Designing an antibody Fv against CusF

The target is the cation efflux system protein CusF from an unclassified Variovorax: MAEGKVESVEPDSITISHGPVPSLKWPSMTMGFSKPDANAFAEVKPGDTVRFEFKEGGPMGYELLTVQRVQPGAKQ

The starting antibody Fv is: VH: EVQLVESGPGLVQPSQSLSITCTVSGFSLTEGMVHWVRQSPGKGLEWLGVISAVDITYYNAAFISRLSITKDNSKSQVFFKMNSLQPNDTAVYYCDRFDQELMVSDYWGQGTLVTVSA VL: DVLMTQSPLSLPVSLGDQASISCRSSQTRLRRGRKIRIEWYLQKPGQSPKLLIYKTSNRFYGVPDRFSGSGSGTDFTLKISRVEAEDLGVYYCFQISQDTMTFGGGTKLEIK

Predicted complex (target, then binder):
């Protein structure tokens, strides 16, 4: 589970500027994550702050499992 | 400033193993991925495999039985080993940096020619 | 298995001409309905491939705006609006995904 700001959304990927991921020894960085399918996470927009889970997705790196928007004052 | 340099044996005898070292600079192997590609007159460009920032490897199915990719993060080196070479494995072998932000192979080494004698 | 077919194999031009290079995939979509992602590379004689276009239409750093990429589905095109001498070489399309990675056979851009 990581947290970051969505920088861009594409049909096959989402680019996220995320905070550190200590379990992987990652610093804060900007990464692209592949979507599991073309229609996944349609509610996510550039500028959103999200909490997300990911896995190794193959030769292009990581694939998103879950994405949840985090809004000021919203707790869902 | 990103650079990759392949260093290989040049000439390999049939049935022997190929070892190539890719030395990188300008990025960390703990934050980036390295792909391997070869180019031959008969088959053009072929993707061979990748090692991820966390040491997970993915190989082209046609090569998986004889290919091994490893790395040493502290030396900034990626090691490519392919067994049982035959003359049709003669090619220029490249390593390239796969940028995780753009999700593209943005920087390539100059390549190293490997000739498998007939 | 995704095959990438480029046409033409050789494209003779005069300097200043517009050039158009086609890349066609054997499949419209990948596993789970993922769309085909295309990169374009130029390989000049004696050099390694250099990235020109990624994500079908985005120019990489330093790539002149006379290069443009387009396409969707199975059909992808690289256009050069005014060919210069430095544009000569072999152009490759490359399909990249979490499932497969496949190069086209190349198109040689050369002087008539």
């Amino acid at each position: 589970m990581a947290e970051g700001k969505v920088e861009s959304v594409e049909p096959d990927s989402i680019t996220i500027s995320h905070g550190p991921v200590p379990s992987l020894k990652w610093p804060s960085m900007t990464m692209g994550f592949s979507k599991p399918d073309a229609n996944a996470f349609a509610e996510v927009k550039p500028g959103d702050t999200v909490r997300f889970e990911f896995k190794e997705g193959g030769p292009m790196g990581y694939e998103l499992l879950t994405v949840q928007r985090v809004q000021p004052g919203a707790k869902q | 400033e990103v650079q990759l340099v392949e260093s290989g044996p040049g000439l390999v005898q049939p049935s022997q193993s190929l070892s190539i070292t890719c030395t990188v600079s300008g990025f960390s192997l703990t934050e980036g991925m390295v792909h391997w590609v070869r180019q031959s007159p008969g088959k053009g460009l072929e993707w061979l495999g990748v090692i991820s920032a966390v040491d997970i490897t993915y190989y082209n199915a046609a090569f998986i039985s004889r290919l091994s990719i490893t790395k040493d993060n502290s030396k900034s080196q990626v090691f490519f080993k392919m067994n049982s070479l035959q003359p049709n494995d003669t090619a220029v072998y490249y390593c390239d940096r796969f940028d995780q932000e753009l999700m593209v192979s943005d920087y390539w080494g100059q390549g190293t020619l490997v000739t498998v004698s007939a | 298995d995704v095959l990438m077919t480029q046409s033409p194999l050789s494209l003779p031009v005069s300097l200043g001409d517009q050039a158009s290079i086609s890349c066609r995939s054997s499949q419209t979509r990948l596993r789970r309905g993922r769309k085909i992602r295309i990169e374009w590379y130029l390989q000049k004689p004696g050099q390694s491939p250099k990235l020109l276009i990624y994500k079908t239409s985005n120019r990489f750093y330093g790539v002149p705006d006379r290069f443009s990429g387009s396409g969707s589905g199975t059909d992808f095109t690289l256009k050069i609006s005014r060919v210069e001498a430095e544009d000569l070489g072999v152009y490759y399309c490359f399909q990249i995904s979490q499932d497969t990675m496949t190069f086209g056979g190349g198109t040689k851009l050369e002087i008539k």

The site on the target centres on the Gly57–Tyr62 stretch, with the Thr30–Ser34 strand alongside and the acidic Glu10, Asp12, Glu56 and Glu63 around it. Numbering runs sequentially along each chain. Antibody residues are labelled heavy or light, and all others belong to the target. Nothing here is measured in a laboratory: both the structures and the effects of substitutions are computed. Each mutant is built on, and compared with, the best design so far, called the working design.

1. Heavy A53L with light K35V/I96K is predicted to boost binding, and this mutant becomes the working design. Light Val35, in CDR-L1, packs against Pro11, Asp12 and Ala38, where lysine only grazed Pro11. Heavy Leu53 just reaches Trp26 and Tyr62, and light Lys96 lies against Met60 as isoleucine did. The valine's compact nonpolar fit is a plausible source of the gain, though the three substitutions cannot be separated.

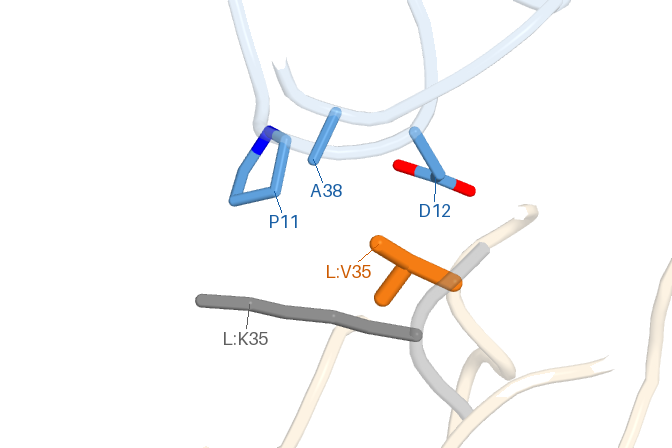
Light K35V beside target Pro11, Asp12 and Ala38, with the old side chain gray, the new one orange and target residues blue. In every panel, a dashed line is a polar contact in that particular model; the discussion ignores those that don't recur across predictions.

2. Heavy S52K with light K96H/Q98I is predicted to diminish binding. Light Gln98, in CDR-L3, hydrogen-bonds to Ser34 and the backbone of Gly58 and Met60; isoleucine cannot, and hardly meets the loop. Heavy His35 also loses its hold on Pro59. These losses may outweigh the new salt bridge from heavy Lys52 to Glu56, while light His96 keeps the Met60 contact.

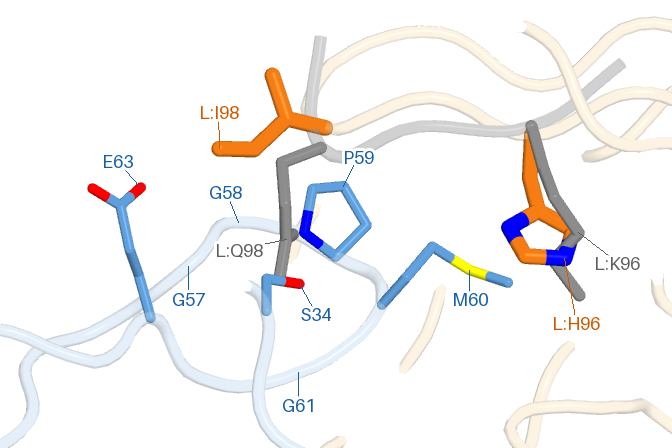
Light Q98I/K96H with target Ser34, Gly57 through Gly61, and Glu63.

3. Heavy V50I/Y58W is predicted to destabilize the complex. In CDR-H2, tryptophan still covers Gly58 and Pro59 but lacks the tyrosine's hydrogen bond to Glu56. Heavy Ile50, although larger than valine, only brushes Pro59. Extra bulk seems a poor exchange for the original fit.

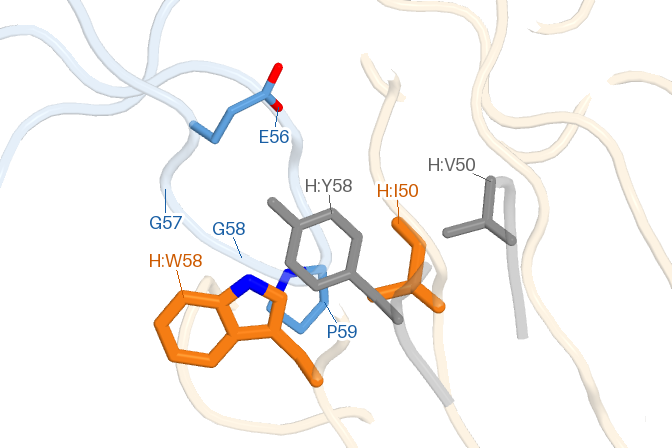
Heavy Y58W/V50I with target Glu56 through Pro59.

4. Heavy M103S with light R34K/V35I is predicted to weaken binding. Serine is too short to replace heavy Met103 of CDR-H3 against Gly32 and Met60. Light Lys34 trades the Glu63 salt bridge for contacts with Lys35 and Asp37, and light Ile35 keeps only Pro11. Since light Arg32 takes over the bridge, lost packing is the likelier cost.

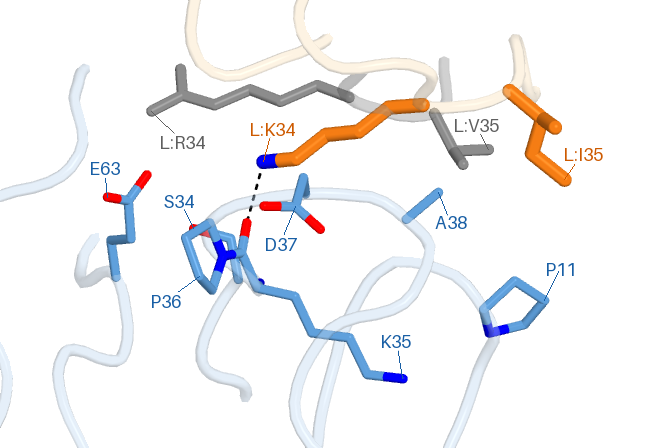
Light R34K/V35I near target Pro11, Lys35, Asp37, Ala38 and Glu63.

5. Light R32Q/V35T leaves predicted binding about the same, so the working design stays. Light position 32 skims Pro36 and Asp37 with either side chain. Threonine gives up most of light Val35's packing with no evident penalty, which cautions against crediting that packing alone for the first gain.

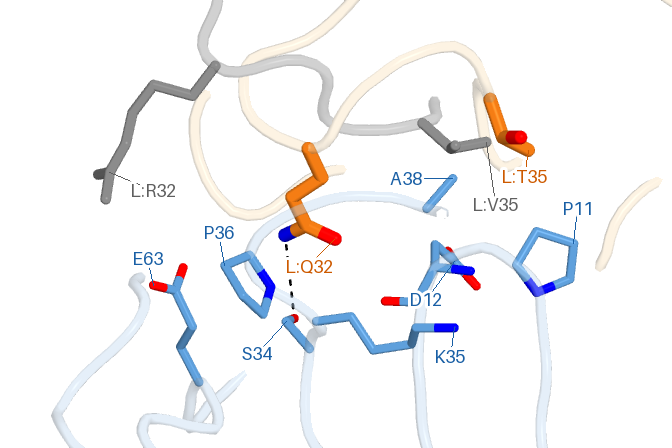
Light V35T/R32Q near target Pro11, Asp12, Pro36 and Ala38.

6. Heavy E101M with light K96L has little effect on predicted stability and is not kept. Heavy Met101 rests on Thr30 as glutamate did, and light Leu96 on Met60 as lysine did. Both contacts appear to use the carbon portion of the side chain more than its charge.

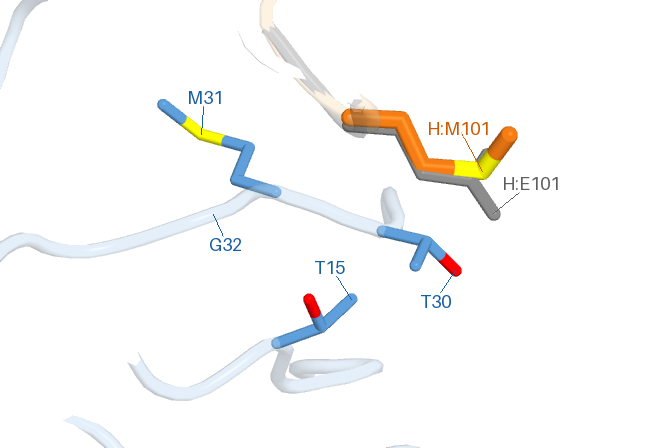
Heavy E101M beside target Thr15, Thr30, Met31 and Gly32.

7. Heavy E31M/Q100M is predicted to stabilize the complex, and both substitutions enter the working design. In CDR-H1, heavy Met31 packs on Pro27 and Met29, where glutamate scarcely reached Pro27. Heavy Met100 keeps its contact with target Met31 and its backbone hydrogen bond to Gly32, and adds Tyr62, against which heavy Leu53 now settles too. Flexible nonpolar side chains probably suit this patch of methionines and rings better than polar ones.

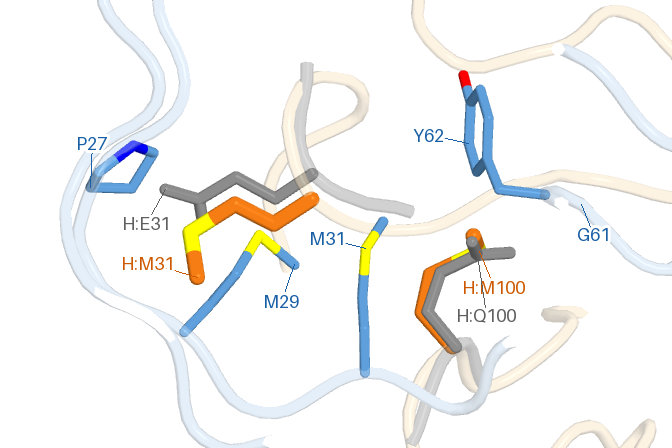
Heavy Q100M/E31M with target Pro27, Met29, Met31 and Tyr62.

8. Heavy F98L/E101Q with light R29S is predicted to diminish binding. Heavy Leu98 still meets Met60, heavy Gln101 still meets Thr30, and light Ser29 loses only a glancing touch on Ala38. The contacts do not explain the decline, though leucine may cover the methionine less well than an aromatic ring.

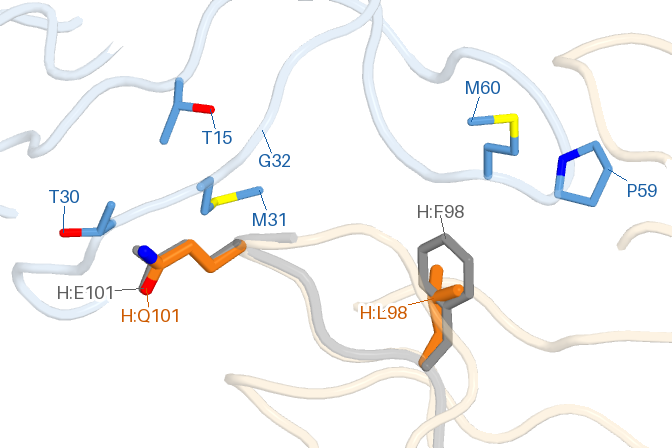
Heavy E101Q/F98L near target Thr30, Pro59 and Met60.

9. Heavy S52D with light R37L/S97I lowers the predicted stability of the complex. Heavy Ser52 was hydrogen-bonded to Glu56; aspartate loses that bond and brings a like charge nearby, and heavy Tyr58 lets go of Glu56 as well. Light Leu37 stays against Asp12 but lacks arginine's salt bridge to it and hydrogen bond to Ser13. Light Ile97 makes no lasting contact. Disruption around Glu56 is one likely cost.

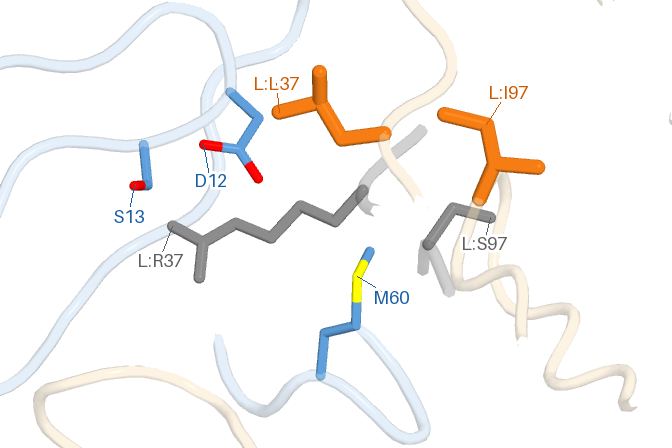
Light R37L/S97I with target Asp12, Ser13 and Met60.

10. Heavy V54N with light R31H/R37T is predicted to boost binding, giving a new working design. Heavy Val54 leaned on Glu56, whereas asparagine hydrogen-bonds to Trp26 and Tyr62, its amide suiting the polar groups on those rings. Light position 31 remains off the target. Light Thr37 keeps only the packing on Asp12, so the arginine's polar contacts appear dispensable. The asparagine is the likeliest contributor, although it is not tested alone.

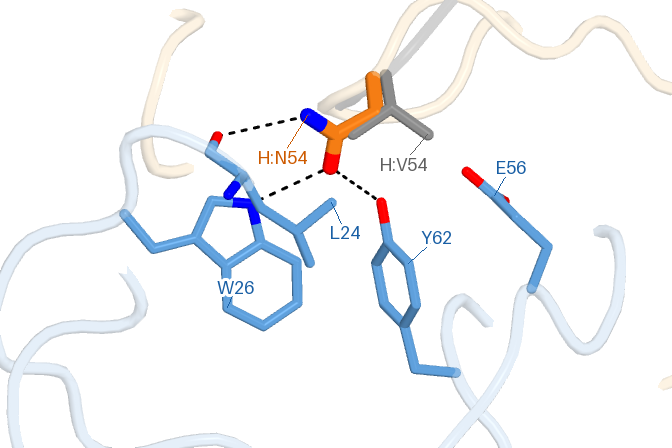
Heavy V54N among target Leu24, Trp26, Glu56 and Tyr62.

11. Heavy L53R with light R34M/K55H is predicted to destabilize the complex. Light Lys55, in CDR-L2, forms salt bridges with Glu10 and Asp12 and a hydrogen bond with Ser13; the shorter, mostly neutral histidine merely grazes Glu10. Heavy Arg53 keeps Trp26 but loses Tyr62. Light Met34 exchanges the Glu63 salt bridge for packing on Asp12, Asp37 and Ala38. Removing the positive charge from the acidic pair is a plausible cause.

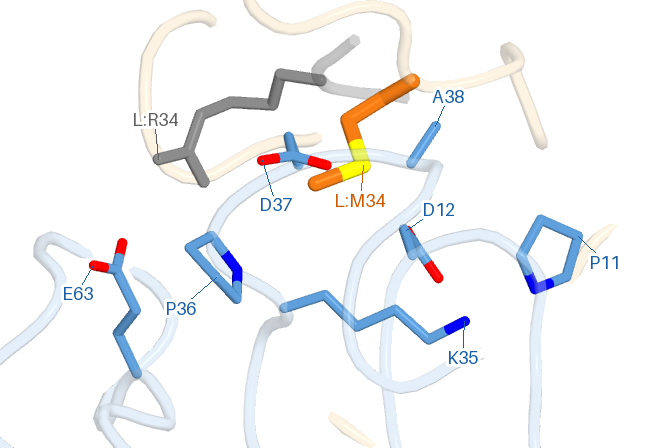
Light R34M near target Asp12, Asp37, Ala38 and Glu63.

12. Heavy I56L with light R34L makes no clear difference to predicted binding and is set aside. Heavy Leu56 lies on Glu56 as isoleucine did. Light Leu34 makes the same exchange as the methionine before it, suggesting that the Glu63 bridge is replaceable and that the previous mutant suffered mainly from its other substitutions.

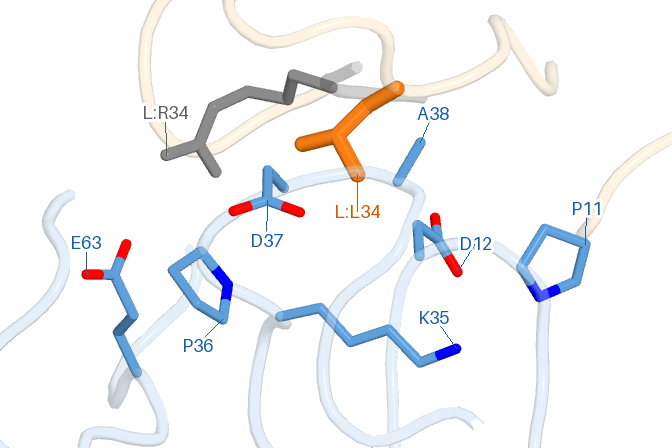
Light R34L near target Asp12, Asp37, Ala38 and Glu63.

13. Heavy M33V/M100A with light G33E is predicted to diminish binding. Heavy Ala100 keeps the backbone hydrogen bond to Gly32 but cannot reach Met29, Met31 or Tyr62, and heavy Leu53 also loses Tyr62. Heavy Val33 drops a faint contact with Pro59 through Gly61, while light Glu33, like glycine, only skims Asp37 and Ala38. Leaving the hydrophobic patch uncovered probably matters most.

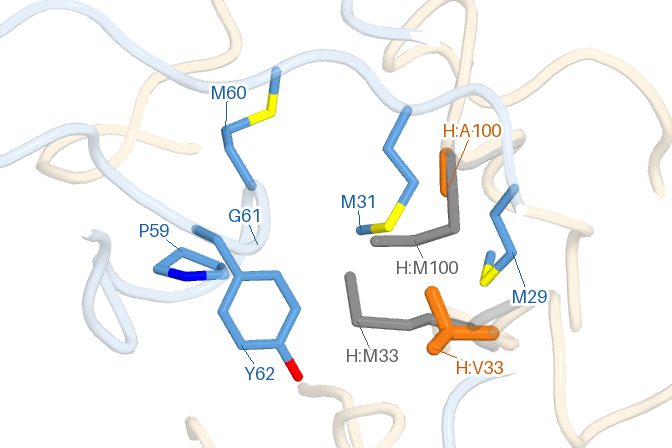
Heavy M100A/M33V with target Met29, Met31, Met60 and Tyr62.

14. Heavy M100Y with light K96G/S97D gives a complex predicted to be less stable. Heavy Tyr100 keeps target Met31 and Tyr62 but swaps Met29 for Gly61. Glycine removes the side chain with which light position 96 packed on Met60, and light Asp97, like serine, is only marginally in contact. Either an ill-fitting ring or reduced cover on Met60 could be responsible.

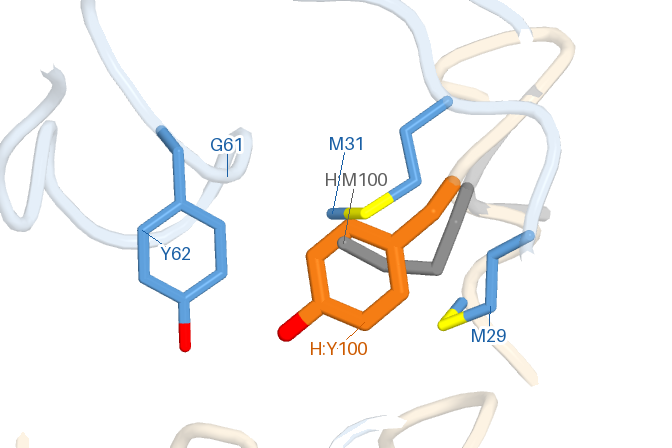
Heavy M100Y beside target Met29, Met31, Gly61 and Tyr62.

15. Heavy H35M/M103T with light T37N is predicted to weaken binding. Heavy His35 both packs on Pro59 and hydrogen-bonds to its backbone; methionine cannot donate that bond and barely reaches the proline. Heavy Thr103, like the earlier serine, falls short of Gly32 and Met60, and light Asn37 leaves Asp12. Each substitution loses contact, so all may share the cost.

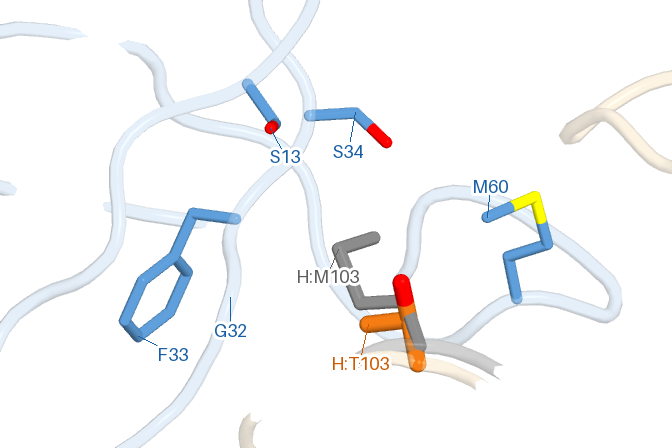
Heavy M103T near target Gly32, Phe33, Ser34 and Met60.

16. Heavy E101Y with light R34K/Q98T leaves predicted binding essentially unchanged, and the working design stands. Heavy Tyr101 keeps Thr30, adds Thr15 and hydrogen-bonds to Glu7. Light Lys34 preserves the Glu63 bridge. Light Thr98 still packs on Gly57 and Met60 but loses glutamine's hydrogen bonds. Either the tyrosine compensates, or those bonds matter less than the packing that isoleucine also lost.

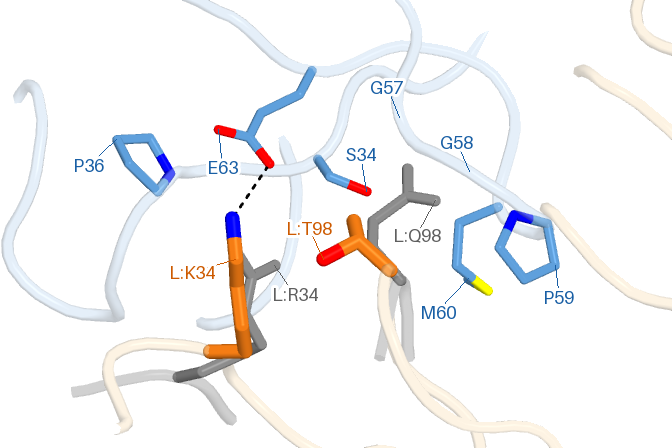
Light Q98T/R34K with target Ser34, Gly57, Met60 and Glu63.

17. Heavy F98L with light R32S/S97T is predicted to destabilize the complex. Here heavy Leu98 only brushes Pro59 and Met60, and light Gln98 loses its packing on Ser34 and Gly57. The two light substitutions alter at most faint contacts of their own. Both mutants carrying heavy F98L fare worse, which suggests, without isolating it, that Met60 prefers the aromatic ring.

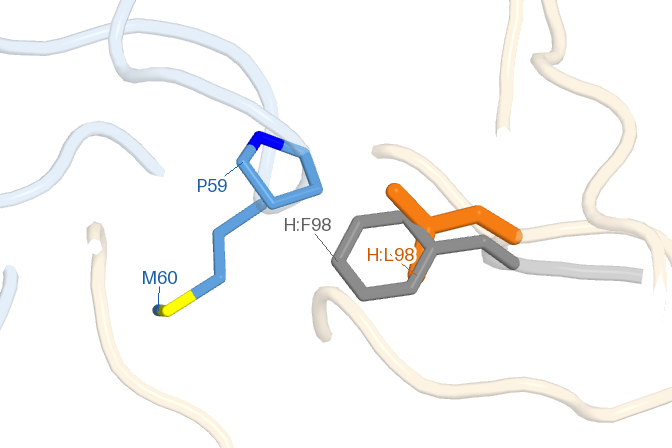
Heavy F98L beside target Pro59 and Met60.

18. Heavy L53Q with light R34W/V35L is predicted to diminish binding. Light Trp34 gives up Glu63 to spread over Ser34 through Asp37, with hydrogen bonds to the backbone. However, light Leu35 loses valine's packing, heavy Gln53 hardly engages Trp26 and Tyr62, and heavy Ser52 and Tyr58 both release Glu56. New contacts at the rim apparently cannot repay a loosened CDR-H2.

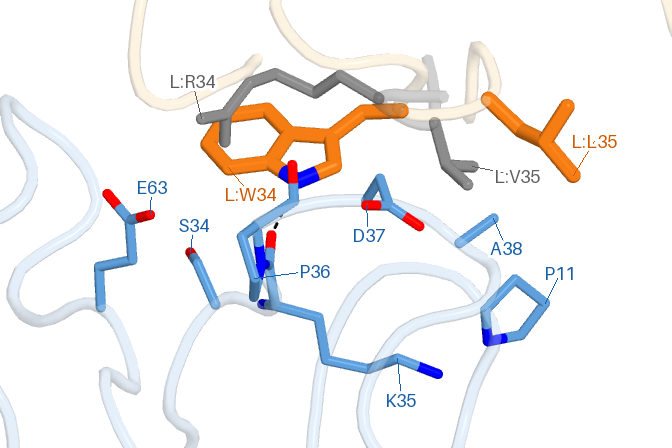
Light R34W/V35L with target Pro11, Ser34 through Ala38, and Glu63.

The best design overall is mutant 10, which carries heavy E31M/A53L/V54N/Q100M and light R31H/K35V/R37T/I96K. It is predicted to bind far better than the starting Fv, and its interface is modelled with confidence.

Its sequence is: VH: EVQLVESGPGLVQPSQSLSITCTVSGFSLTMGMVHWVRQSPGKGLEWLGVISLNDITYYNAAFISRLSITKDNSKSQVFFKMNSLQPNDTAVYYCDRFDMELMVSDYWGQGTLVTVSA VL: DVLMTQSPLSLPVSLGDQASISCRSSQTRLHRGRVITIEWYLQKPGQSPKLLIYKTSNRFYGVPDRFSGSGSGTDFTLKISRVEAEDLGVYYCFQKSQDTMTFGGGTKLEIK

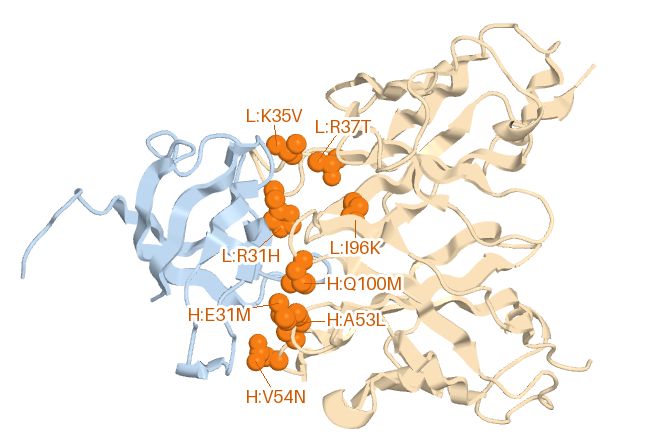
The whole final complex, with the target pale blue, the antibody pale orange and side chains that differ from the start as orange spheres.

Since substitutions come in groups, preferences at single positions remain inferences. The predictions favor close cover of target Pro59 and Met60: histidine at heavy 35, tryptophan at heavy 47, valine at heavy 50, phenylalanine at heavy 98, methionine at heavy 103, and a side chain with a substantial carbon stem, such as lysine or leucine, at light 96. The neighbouring patch of Trp26, Pro27, Met29, Met31 and Tyr62 favors methionine at heavy 31 and 100 and leucine at heavy 53, with asparagine at heavy 54 to bond with the rings.

Among the polar contacts, the predictions favor heavy Ser52 and Tyr58 at Glu56, light Lys55 at Glu10 and Asp12, and light Gln98 along the Gly58–Met60 backbone, although threonine there is tolerated alongside heavy Tyr101. Small branched side chains suit light 35 and 37, while heavy 101 and light 34 accept varied chemistry. The changes to avoid are shortening the side chains around Met60 and Met31, making heavy 53 polar, placing an acid beside Glu56, and adding bulk at the expense of an existing fit.